Interviewer: The target is a DUF1493 family protein, or possibly one domain of it: MSRISLATATPTTSLALVKFLHQRLGLSLSAAQGYLRRGAEGFFYSAKLFHNDHVQREQELRDILAFFNSAQVPLLIVETDPDEEWNGVAPEPLQDCTMPQEHLFNLLQAHEEGYQ

The starting nanobody, numbered sequentially, is: QVQLQESGGGLVQAGGSLRLSCAASGGIFDYANTAWFRQAPGKAREFAAGIRGKDGSTDYEDSVKGRFTISRDNAKNTMYLQMNSLKPEDTAVYYCAAVEGFVSDLSDLLRLADYWGKGTQVTVSS

In silico complex, binder last:
């Protein structure tokens, strides 16, 4: 079971991306703009995969990947264990948990095929 | 700049009640997801209750279900935690947290919150 968190790899300003985040994910326009301008520190989406709501989460991720690919805006994709216990010690930096976009796409395709 | 401020903590006898408030400046509660976390001495900070800005749906940690009720007043930009039937094990610092981005599980605000309050102490004496 994995938690996937998404940010843009670098700060960006894009009306199309702001509108997409608002329309597809329900963020306010100002929040979407703020996340995009923060780049790698602005995680605008986080979800636990392969859970009770996996169909909805997987479709959201596919839509985000497709839109950002078409806009040629690189994503920072972080995978963490959501069940990891937090015991008051600072967690490992998120940049040590990154994965390539193709890896996430392949993971989503493999899961969809297995679920059929 | 969004700031969160908790209030309403204090000392209460077991079986008693408290109502915590988390006030936000900046108007973020219209769309933001918000939650209460608590941290007992020497223990990890843990999710207690959360409420989504979009549809008002709520989630509770099992140990507080039926005793705690989370709510929001978006006109006042304030989230509340009504705590009833308090027990000594509810003694903790209570923190409010908020995120404006999408989060599928409100307990994930522990790592993903954009904003945290400074905390308010709740002490339940036996």
């Amino acid at each position: 079971m994995s938690r996937i968190s998404l940010a843009t790899a670098t700060p960006t300003t894009s009306l199309a991306l702001v509108k997409f985040l608002h329309q597809r994910l329900g963020l306010s326009l100002s929040a979407a703009q703020g996340y995009l301008r923060r780049g790698a520190e602005g995680f605008f989406y986080s979800a636990k995969l392969f859970h009770n709501d996996h169909v909805q989460r997987e479709q959201e991720l596919r839509d985000i990947l497709a839109f950002f690919n078409s806009a040629q805006v690189p994503l920072l994709i972080v995978e963490t264990d959501p069940d990891e216990e937090w015991n008051g010690v600072a967690p490992e930096p998120l940049q040590d948990c990154t994965m390539p976009q193709e890896h996430l796409f392949n993971l989503l395709q493999a899961h969809e095929e297995g679920y059929q | 700049q969004v700031q969160l401020q908790e209030s309403g903590g204090g000392l209460v006898q077991a079986g008693g009640s408290l109502r915590l408030s988390c006030a936000a400046s900046g108007g973020i509660f219209d769309y933001a997801n918000t939650a209460w976390f608590r941290q007992a001495p020497g223990k990890a900070r843990e999710f207690a209750a959360g409420i989504r800005g979009k549809d008002g749906s709520t989630d509770y940690e099992d140990s507080v279900k039926g005793r705690f009720t989370i709510s929001r007043d978006n006109a006042k930009n304030t989230m509340y935690l009504q705590m009833n039937s308090l027990k000594p094990e509810d003694t903790a610092v209570y923190y409010c947290a908020a995120v404006e981005g999408f989060v599928s599980d409100l307990s994930d605000l522990l790592r993903l919150a954009d904003y945290w309050g400074k905390g308010t102490q709740v002490t339940v004496s036996s």

Designer: All structures here are predicted, and every statement about binding rests on interface scores computed from them, not on measurement.

Interviewer: The first candidate changes the binder's CDR3 with G101H, S104D and D108Q. What happens?

Designer: Predicted affinity decreases sharply, and no reliable pose emerges. In the parent, Gly101 hydrogen-bonds through its backbone to target Tyr35, Ser104 pairs backbones with target Ser46, and Asp108 forms salt bridges to target Arg3 and Lys48. Glutamine gives up that charge pairing, though any of the three mutations could be responsible.

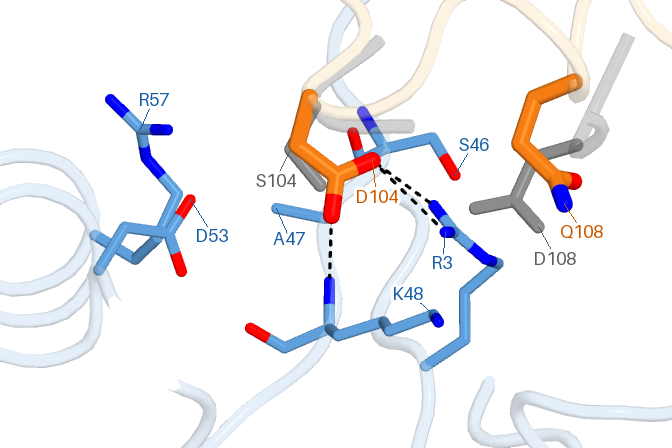
S104D and D108Q near target Arg3, Ser46 and Lys48, with old side chains gray, new ones orange and target residues blue. Dashes in these pictures mark polar contacts in a single prediction; the text counts only contacts that most of the models share.

Interviewer: What about F102L, D105G and D108L?

Designer: This candidate comes out far behind in the prediction, with no dependable placement. The parent's Phe102 rests against target Tyr45 and Arg57, while Asp105 joins Asp108 in pairing with target Lys48. Losing a ring and two charges together plausibly removes too much support.

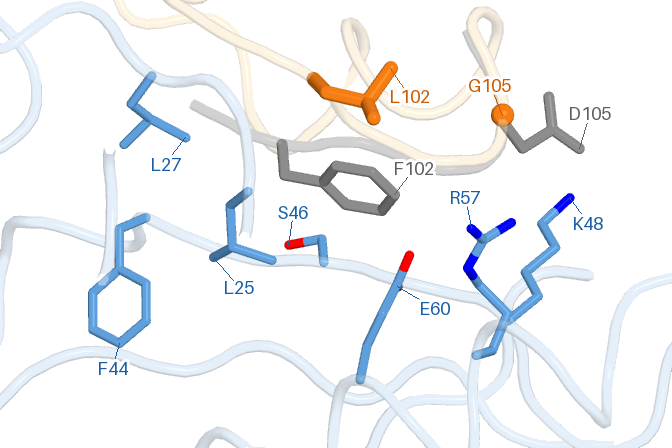
F102L and D105G, overlaid on the parent's pose, near target Phe44, Lys48 and Arg57.

Interviewer: And D105R alone?

Designer: It is computed to be strongly unfavorable, leaving the pose uncertain. Arginine puts a positive charge where aspartate formed a salt bridge with target Lys48, so I infer that attraction gives way to repulsion.

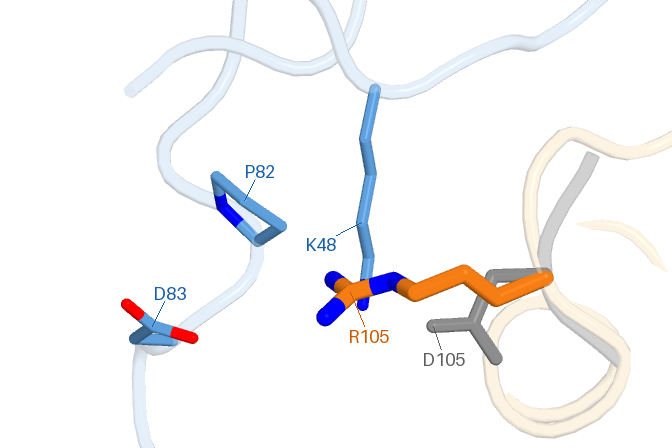
D105R, overlaid on the parent's pose, near target Lys48, Pro82 and Asp83.

Interviewer: How does E100K fare, also in CDR3?

Designer: It is far inferior by the score and yields no trustworthy pose. Glu100 lies against the target's helical Ala31 and Tyr35, with a backbone hydrogen bond to the latter. It has no salt bridge to lose, so the contacts don't readily explain the drop.

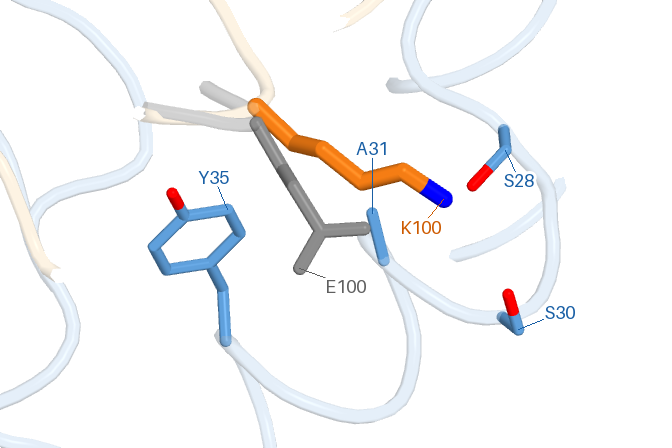
E100K, overlaid on the parent's pose, near target Ser28, Ala31 and Tyr35.

Interviewer: What does G101M do?

Designer: It is predicted to stabilize the complex, and becomes the parent. Met101 keeps glycine's backbone bond to target Tyr35 and adds side-chain packing against Tyr35, Phe43, Phe44, Tyr45 and Ser46. A flexible, nonpolar chain seems to suit this aromatic patch, which glycine leaves unfilled. The gain comes even though binder Glu100 loses its bond to Tyr35 and binder Asp114 its salt bridge to target Arg38.

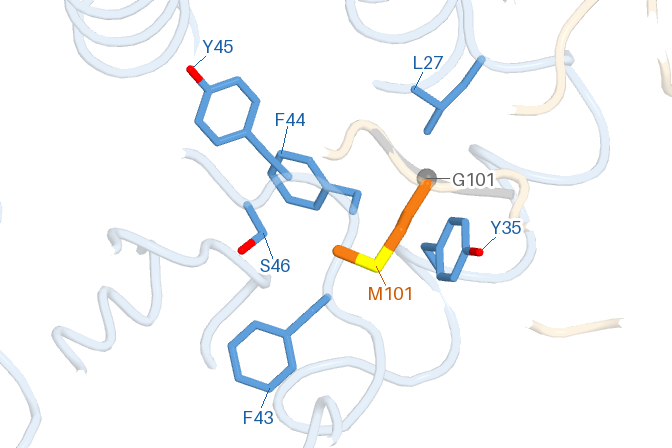
G101M among target Tyr35, Phe43, Phe44 and Tyr45.

Interviewer: Next come Y31R in CDR1, M101P and D108E.

Designer: Together they are predicted to destabilize the complex severely, and the pose is unresolved. The parent's Tyr31 touches target His22 and Ser28, and its Asp108 pairs with target Arg3, a charge match glutamate could preserve. Proline removes the methionine chain and the backbone NH, making it a reasonable but unproven suspect.

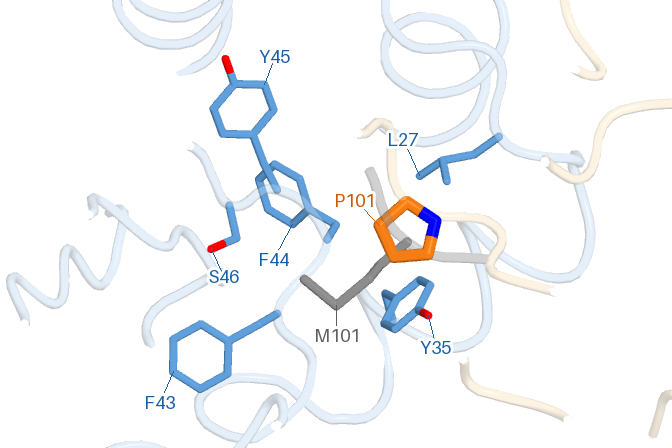
M101P near target Tyr35, Phe43 and Tyr45.

Interviewer: What of F102H, D105Q and R111W, all in CDR3?

Designer: The candidate is much inferior by the score, without a credible pose. Histidine is smaller and more polar than Phe102, which lies against target Tyr45, Arg57 and Glu60. The other mutations remove the charges that pair binder Asp105 with target Lys48 and binder Arg111 with target Glu85. Their separate costs are unknown.

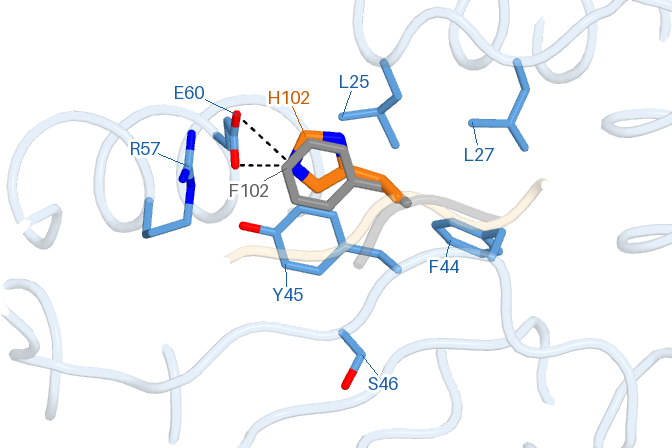
F102H near target Tyr45, Arg57 and Glu60.

Interviewer: Suppose the mutations are Y31A, D105Y and D108N.

Designer: Predicted affinity falls steeply, and the binder finds no convincing position. Alanine removes the ring beside target His22 and Ser28. Neither tyrosine nor asparagine can replace the salt bridges to target Lys48 and Arg3, which may matter on this positively charged surface.

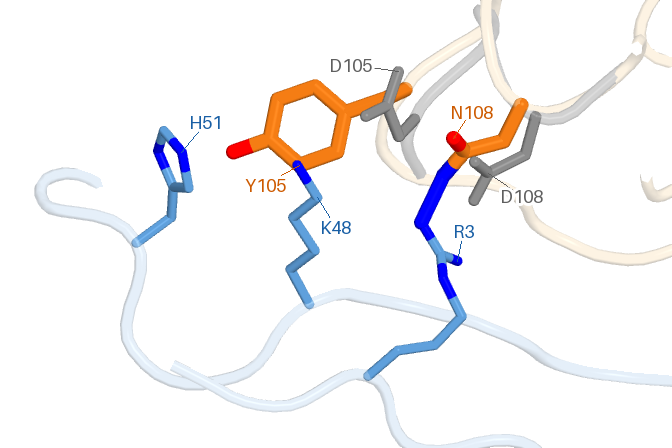
D105Y and D108N near target Arg3, Lys48 and His51.

Interviewer: And K54D in CDR2, with E100L and D108Q?

Designer: That combination is computed to be highly unfavorable, with no settled pose. Binder Lys54 hydrogen-bonds to the backbone of target Arg24 but sits near its positive charge, so aspartate might seem a good match. However, leucine cannot keep the side-chain polarity of Glu100, now hydrogen-bonded to target Ser28, and glutamine forfeits the salt bridge to target Arg3. Any benefit at 54 could be masked.

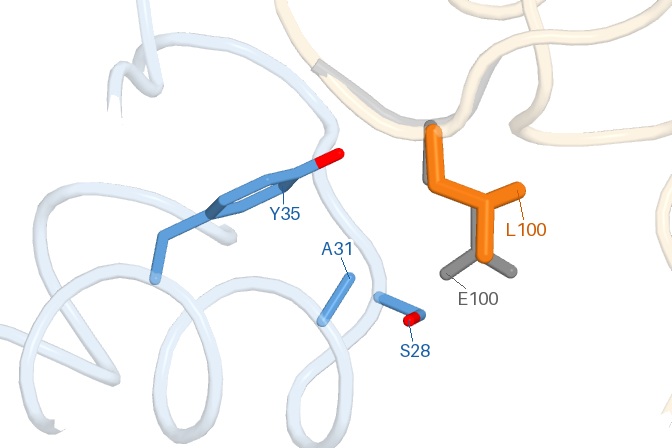
E100L, overlaid on the parent's pose, near target Ser28, Ala31 and Tyr35.

Interviewer: How about T34S in CDR1, with V103I and S104N?

Designer: This one comes out ahead in the prediction, and all three mutations carry forward. Binder position 34 has no consistent target contact with either residue, and 103 only grazes target Ser46. Asn104 loses serine's backbone pairing with Ser46, but keeps the contact with target Ala47 and the bond to the Lys48 backbone. It also reaches target Arg57 and hydrogen-bonds to Asp53. The longer polar side chain is a likely contributor, though it isn't isolated.

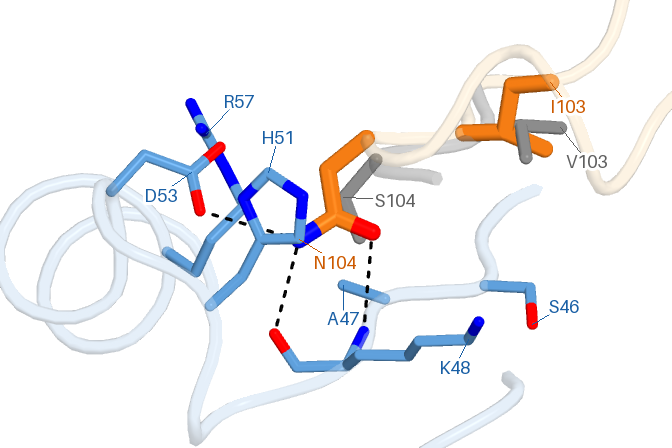
S104N and V103I near target Ser46, Asp53 and Arg57.

Interviewer: What follows from Y31F, K54S and N104S?

Designer: The candidate falls far behind in the prediction. Ser104 regains backbone pairing with target Ser46 but lacks the bond to Asp53. Phe31 keeps target Ser28 while losing His22, and Ser54 drops the bond to target Arg24 and only brushes Leu25. Binder Met101 also loses touch with Ser46. The decline may reflect several of these losses.

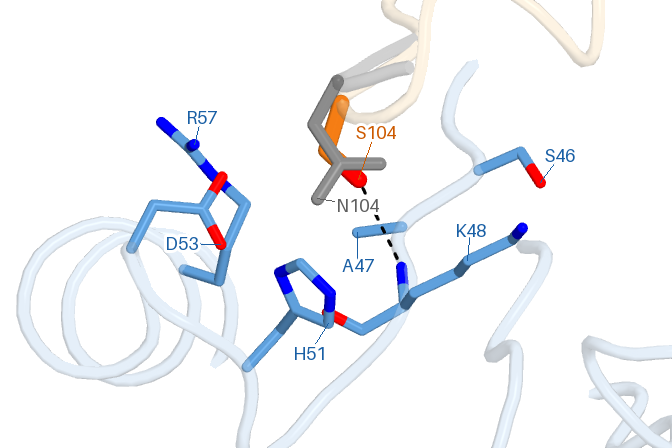
N104S near target Ser46, Lys48 and Asp53.

Interviewer: Then Y31L, N104M and R111V?

Designer: They are predicted to destabilize the complex greatly, and no clear pose remains. Each puts a nonpolar side chain in place of one that can make polar contacts. Methionine lacks the amide of Asn104 near target Asp53, valine cannot pair with target Glu85, and leucine replaces the ring beside target His22.

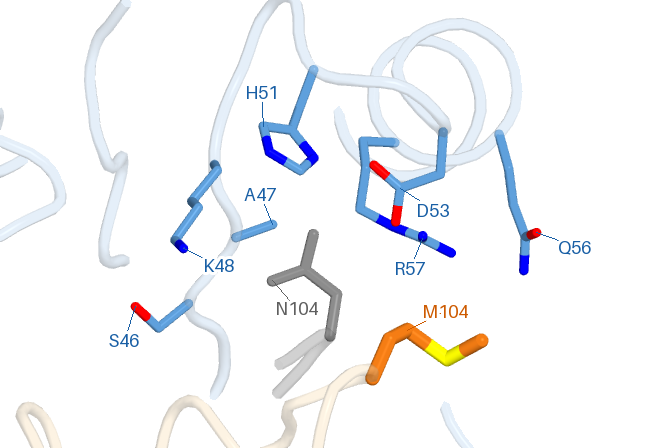
N104M near target Lys48, Asp53 and Arg57.

Interviewer: What does N104L do by itself?

Designer: Predicted affinity decreases drastically, and the pose becomes unreliable. Leucine is close to asparagine in size but has no side-chain hydrogen bonding to offer target Asp53 or the Lys48 backbone. Since serine and asparagine both support a pose, this site appears to prefer a small, neutral, polar group.

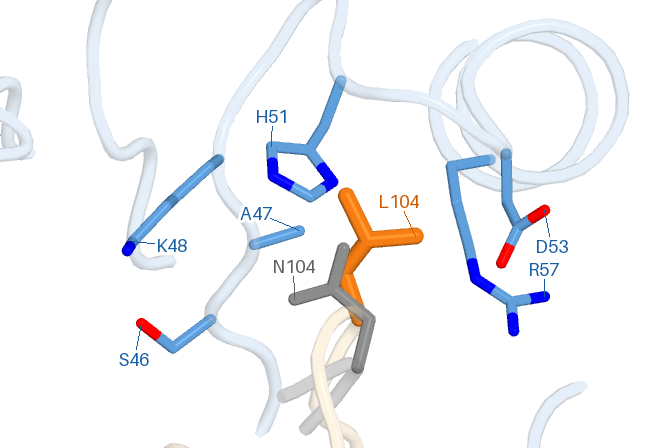
N104L near target Ala47, Lys48, Asp53 and Arg57.

Interviewer: Consider E100H, F102H and L112F, all in CDR3.

Designer: The set is far inferior by the score, with its placement in doubt. It disturbs the binder residues on both sides of Met101: Glu100, bonded to target Ser28, and Phe102, against target Tyr45. It also enlarges Leu112, which lies on target Trp86 and Asn87. No individual mutation can be blamed.

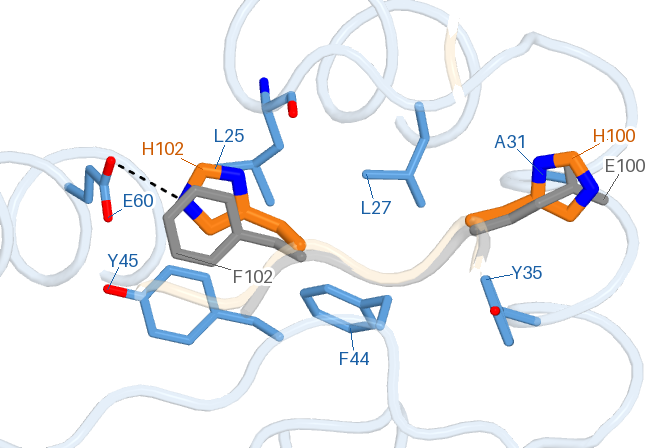
F102H and E100H near target Ala31, Tyr35, Tyr45 and Glu60.

Interviewer: And the CDR3 mutations V99I, E100K and I103T?

Designer: They are computed to be very unfavorable, giving no firm pose. In the parent, Val99 and Ile103 have only marginal contact with target Tyr35 and Ser46, respectively. E100K was already costly alone in an earlier parent, so it is the likeliest cause.

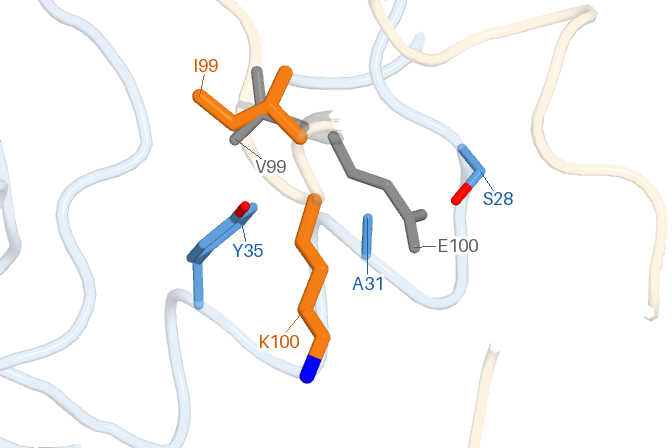
E100K and V99I, overlaid on the parent's pose, near target Ser28, Ala31 and Tyr35.

Interviewer: What happens with Y31F, I103R and N104G?

Designer: The prediction puts this candidate far behind and cannot place it with confidence. Glycine removes the side chain reaching target Asp53 and Arg57, and may loosen the loop. Arginine adds charge near target Ser46, while phenylalanine removes a hydroxyl near target His22 and Ser28. These effects can't be separated.

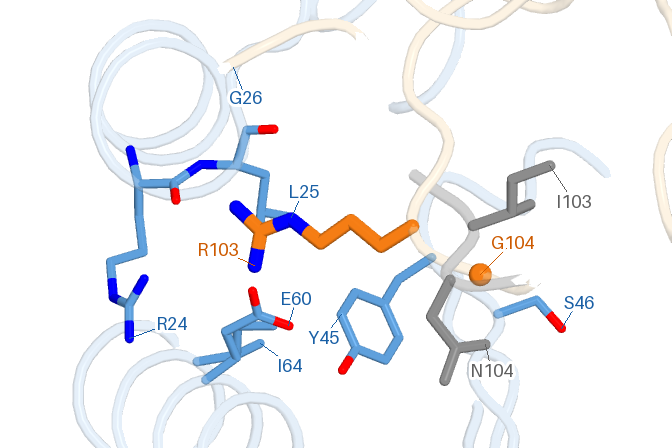
N104G and I103R, overlaid on the parent's pose, near target Tyr45, Ser46 and Glu60.

Interviewer: How does M101L compare?

Designer: It is markedly inferior by the score. Yet Leu101 touches the same target residues as methionine and keeps the backbone bond to Tyr35, so those contacts don't explain it. Elsewhere, binder Glu100 gains contact with Tyr35, but Tyr31 loses target His22, Leu112 loses target Asn87, and Arg111 approaches the like-charged target Arg3. Perhaps the branched side chain shifts how the binder sits.

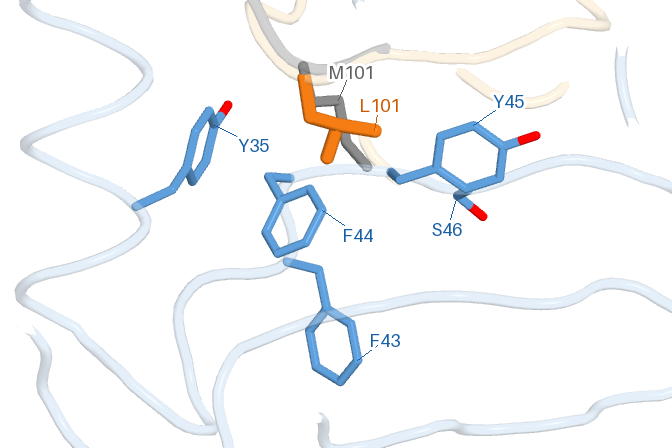
M101L among target Tyr35, Phe43, Phe44 and Tyr45.

Interviewer: What about Y31H, K54A and L112F?

Designer: Predicted affinity increases, and these mutations are kept. Phe112 trades leucine's contacts with target Trp86 and Asn87 for Phe43 and Ser46, joining the patch that binder Met101 occupies. His31 only skims target Ser28, and Ala54 has no lasting contact, giving up both the bond to target Arg24 and the nearby like charge. Binder Glu100 regains its packing and backbone bond with target Tyr35, and Asn104 pairs backbones with Ser46. Aromatic packing and relieved repulsion may both help, but neither is isolated.

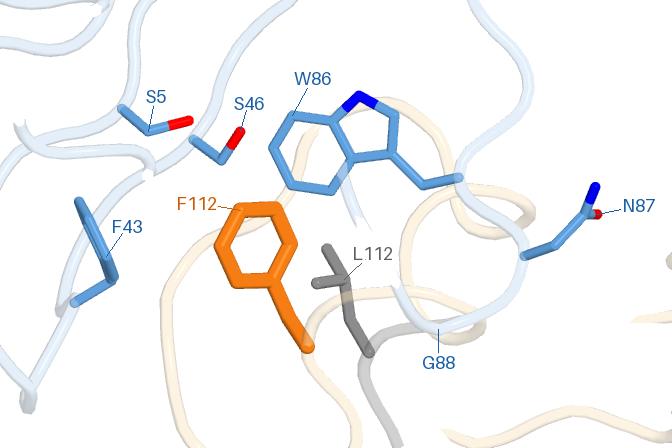
L112F near target Phe43, Ser46, Trp86 and Asn87.

Interviewer: Which design is best overall?

Designer: That last candidate, which is far superior to the start by the score and has a confidently predicted interface. It carries Y31H, T34S, K54A, G101M, V103I, S104N and L112F: QVQLQESGGGLVQAGGSLRLSCAASGGIFDHANSAWFRQAPGKAREFAAGIRGADGSTDYEDSVKGRFTISRDNAKNTMYLQMNSLKPEDTAVYYCAAVEMFINDLSDLLRFADYWGKGTQVTVSS

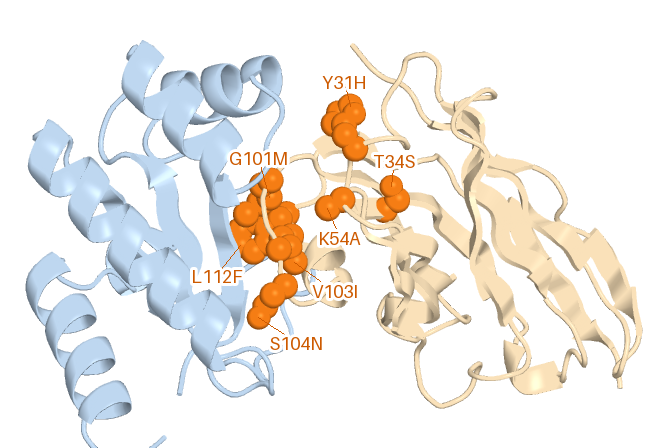
The final complex, with the target pale blue, the binder pale orange and side chains that differ from the start as orange spheres.

Interviewer: So what does this target want from a binder?

Designer: The predictions favor a CDR3 that runs along the target's strand from Phe44 to Lys48, pairing backbones through binder positions 102 and 104. They favor methionine at 101 in the aromatic patch of target Tyr35, Phe43, Phe44 and Tyr45. The best design also has phenylalanine at 102 against target Tyr45, Arg57 and Glu60, and at 112 against Phe43, although neither position is varied alone. Position 104 suits a small, neutral, polar side chain, with asparagine reaching target Asp53.

Around that core, the favored design keeps acidic residues: Asp105 and Asp108 for target Lys48 and Arg3, Asp114 for target Arg38 and Tyr35, and Glu100 against target Ala31 and Tyr35. Its Arg111 rests on target Glu85, while CDR1 and CDR2 make little contact.

The clearest things to avoid, each computed to be very costly alone, are lysine at 100, arginine at 105, and leucine at either 101 or 104. Candidates that change Phe102 or Asp108 also fare badly in the predictions, though always alongside other mutations.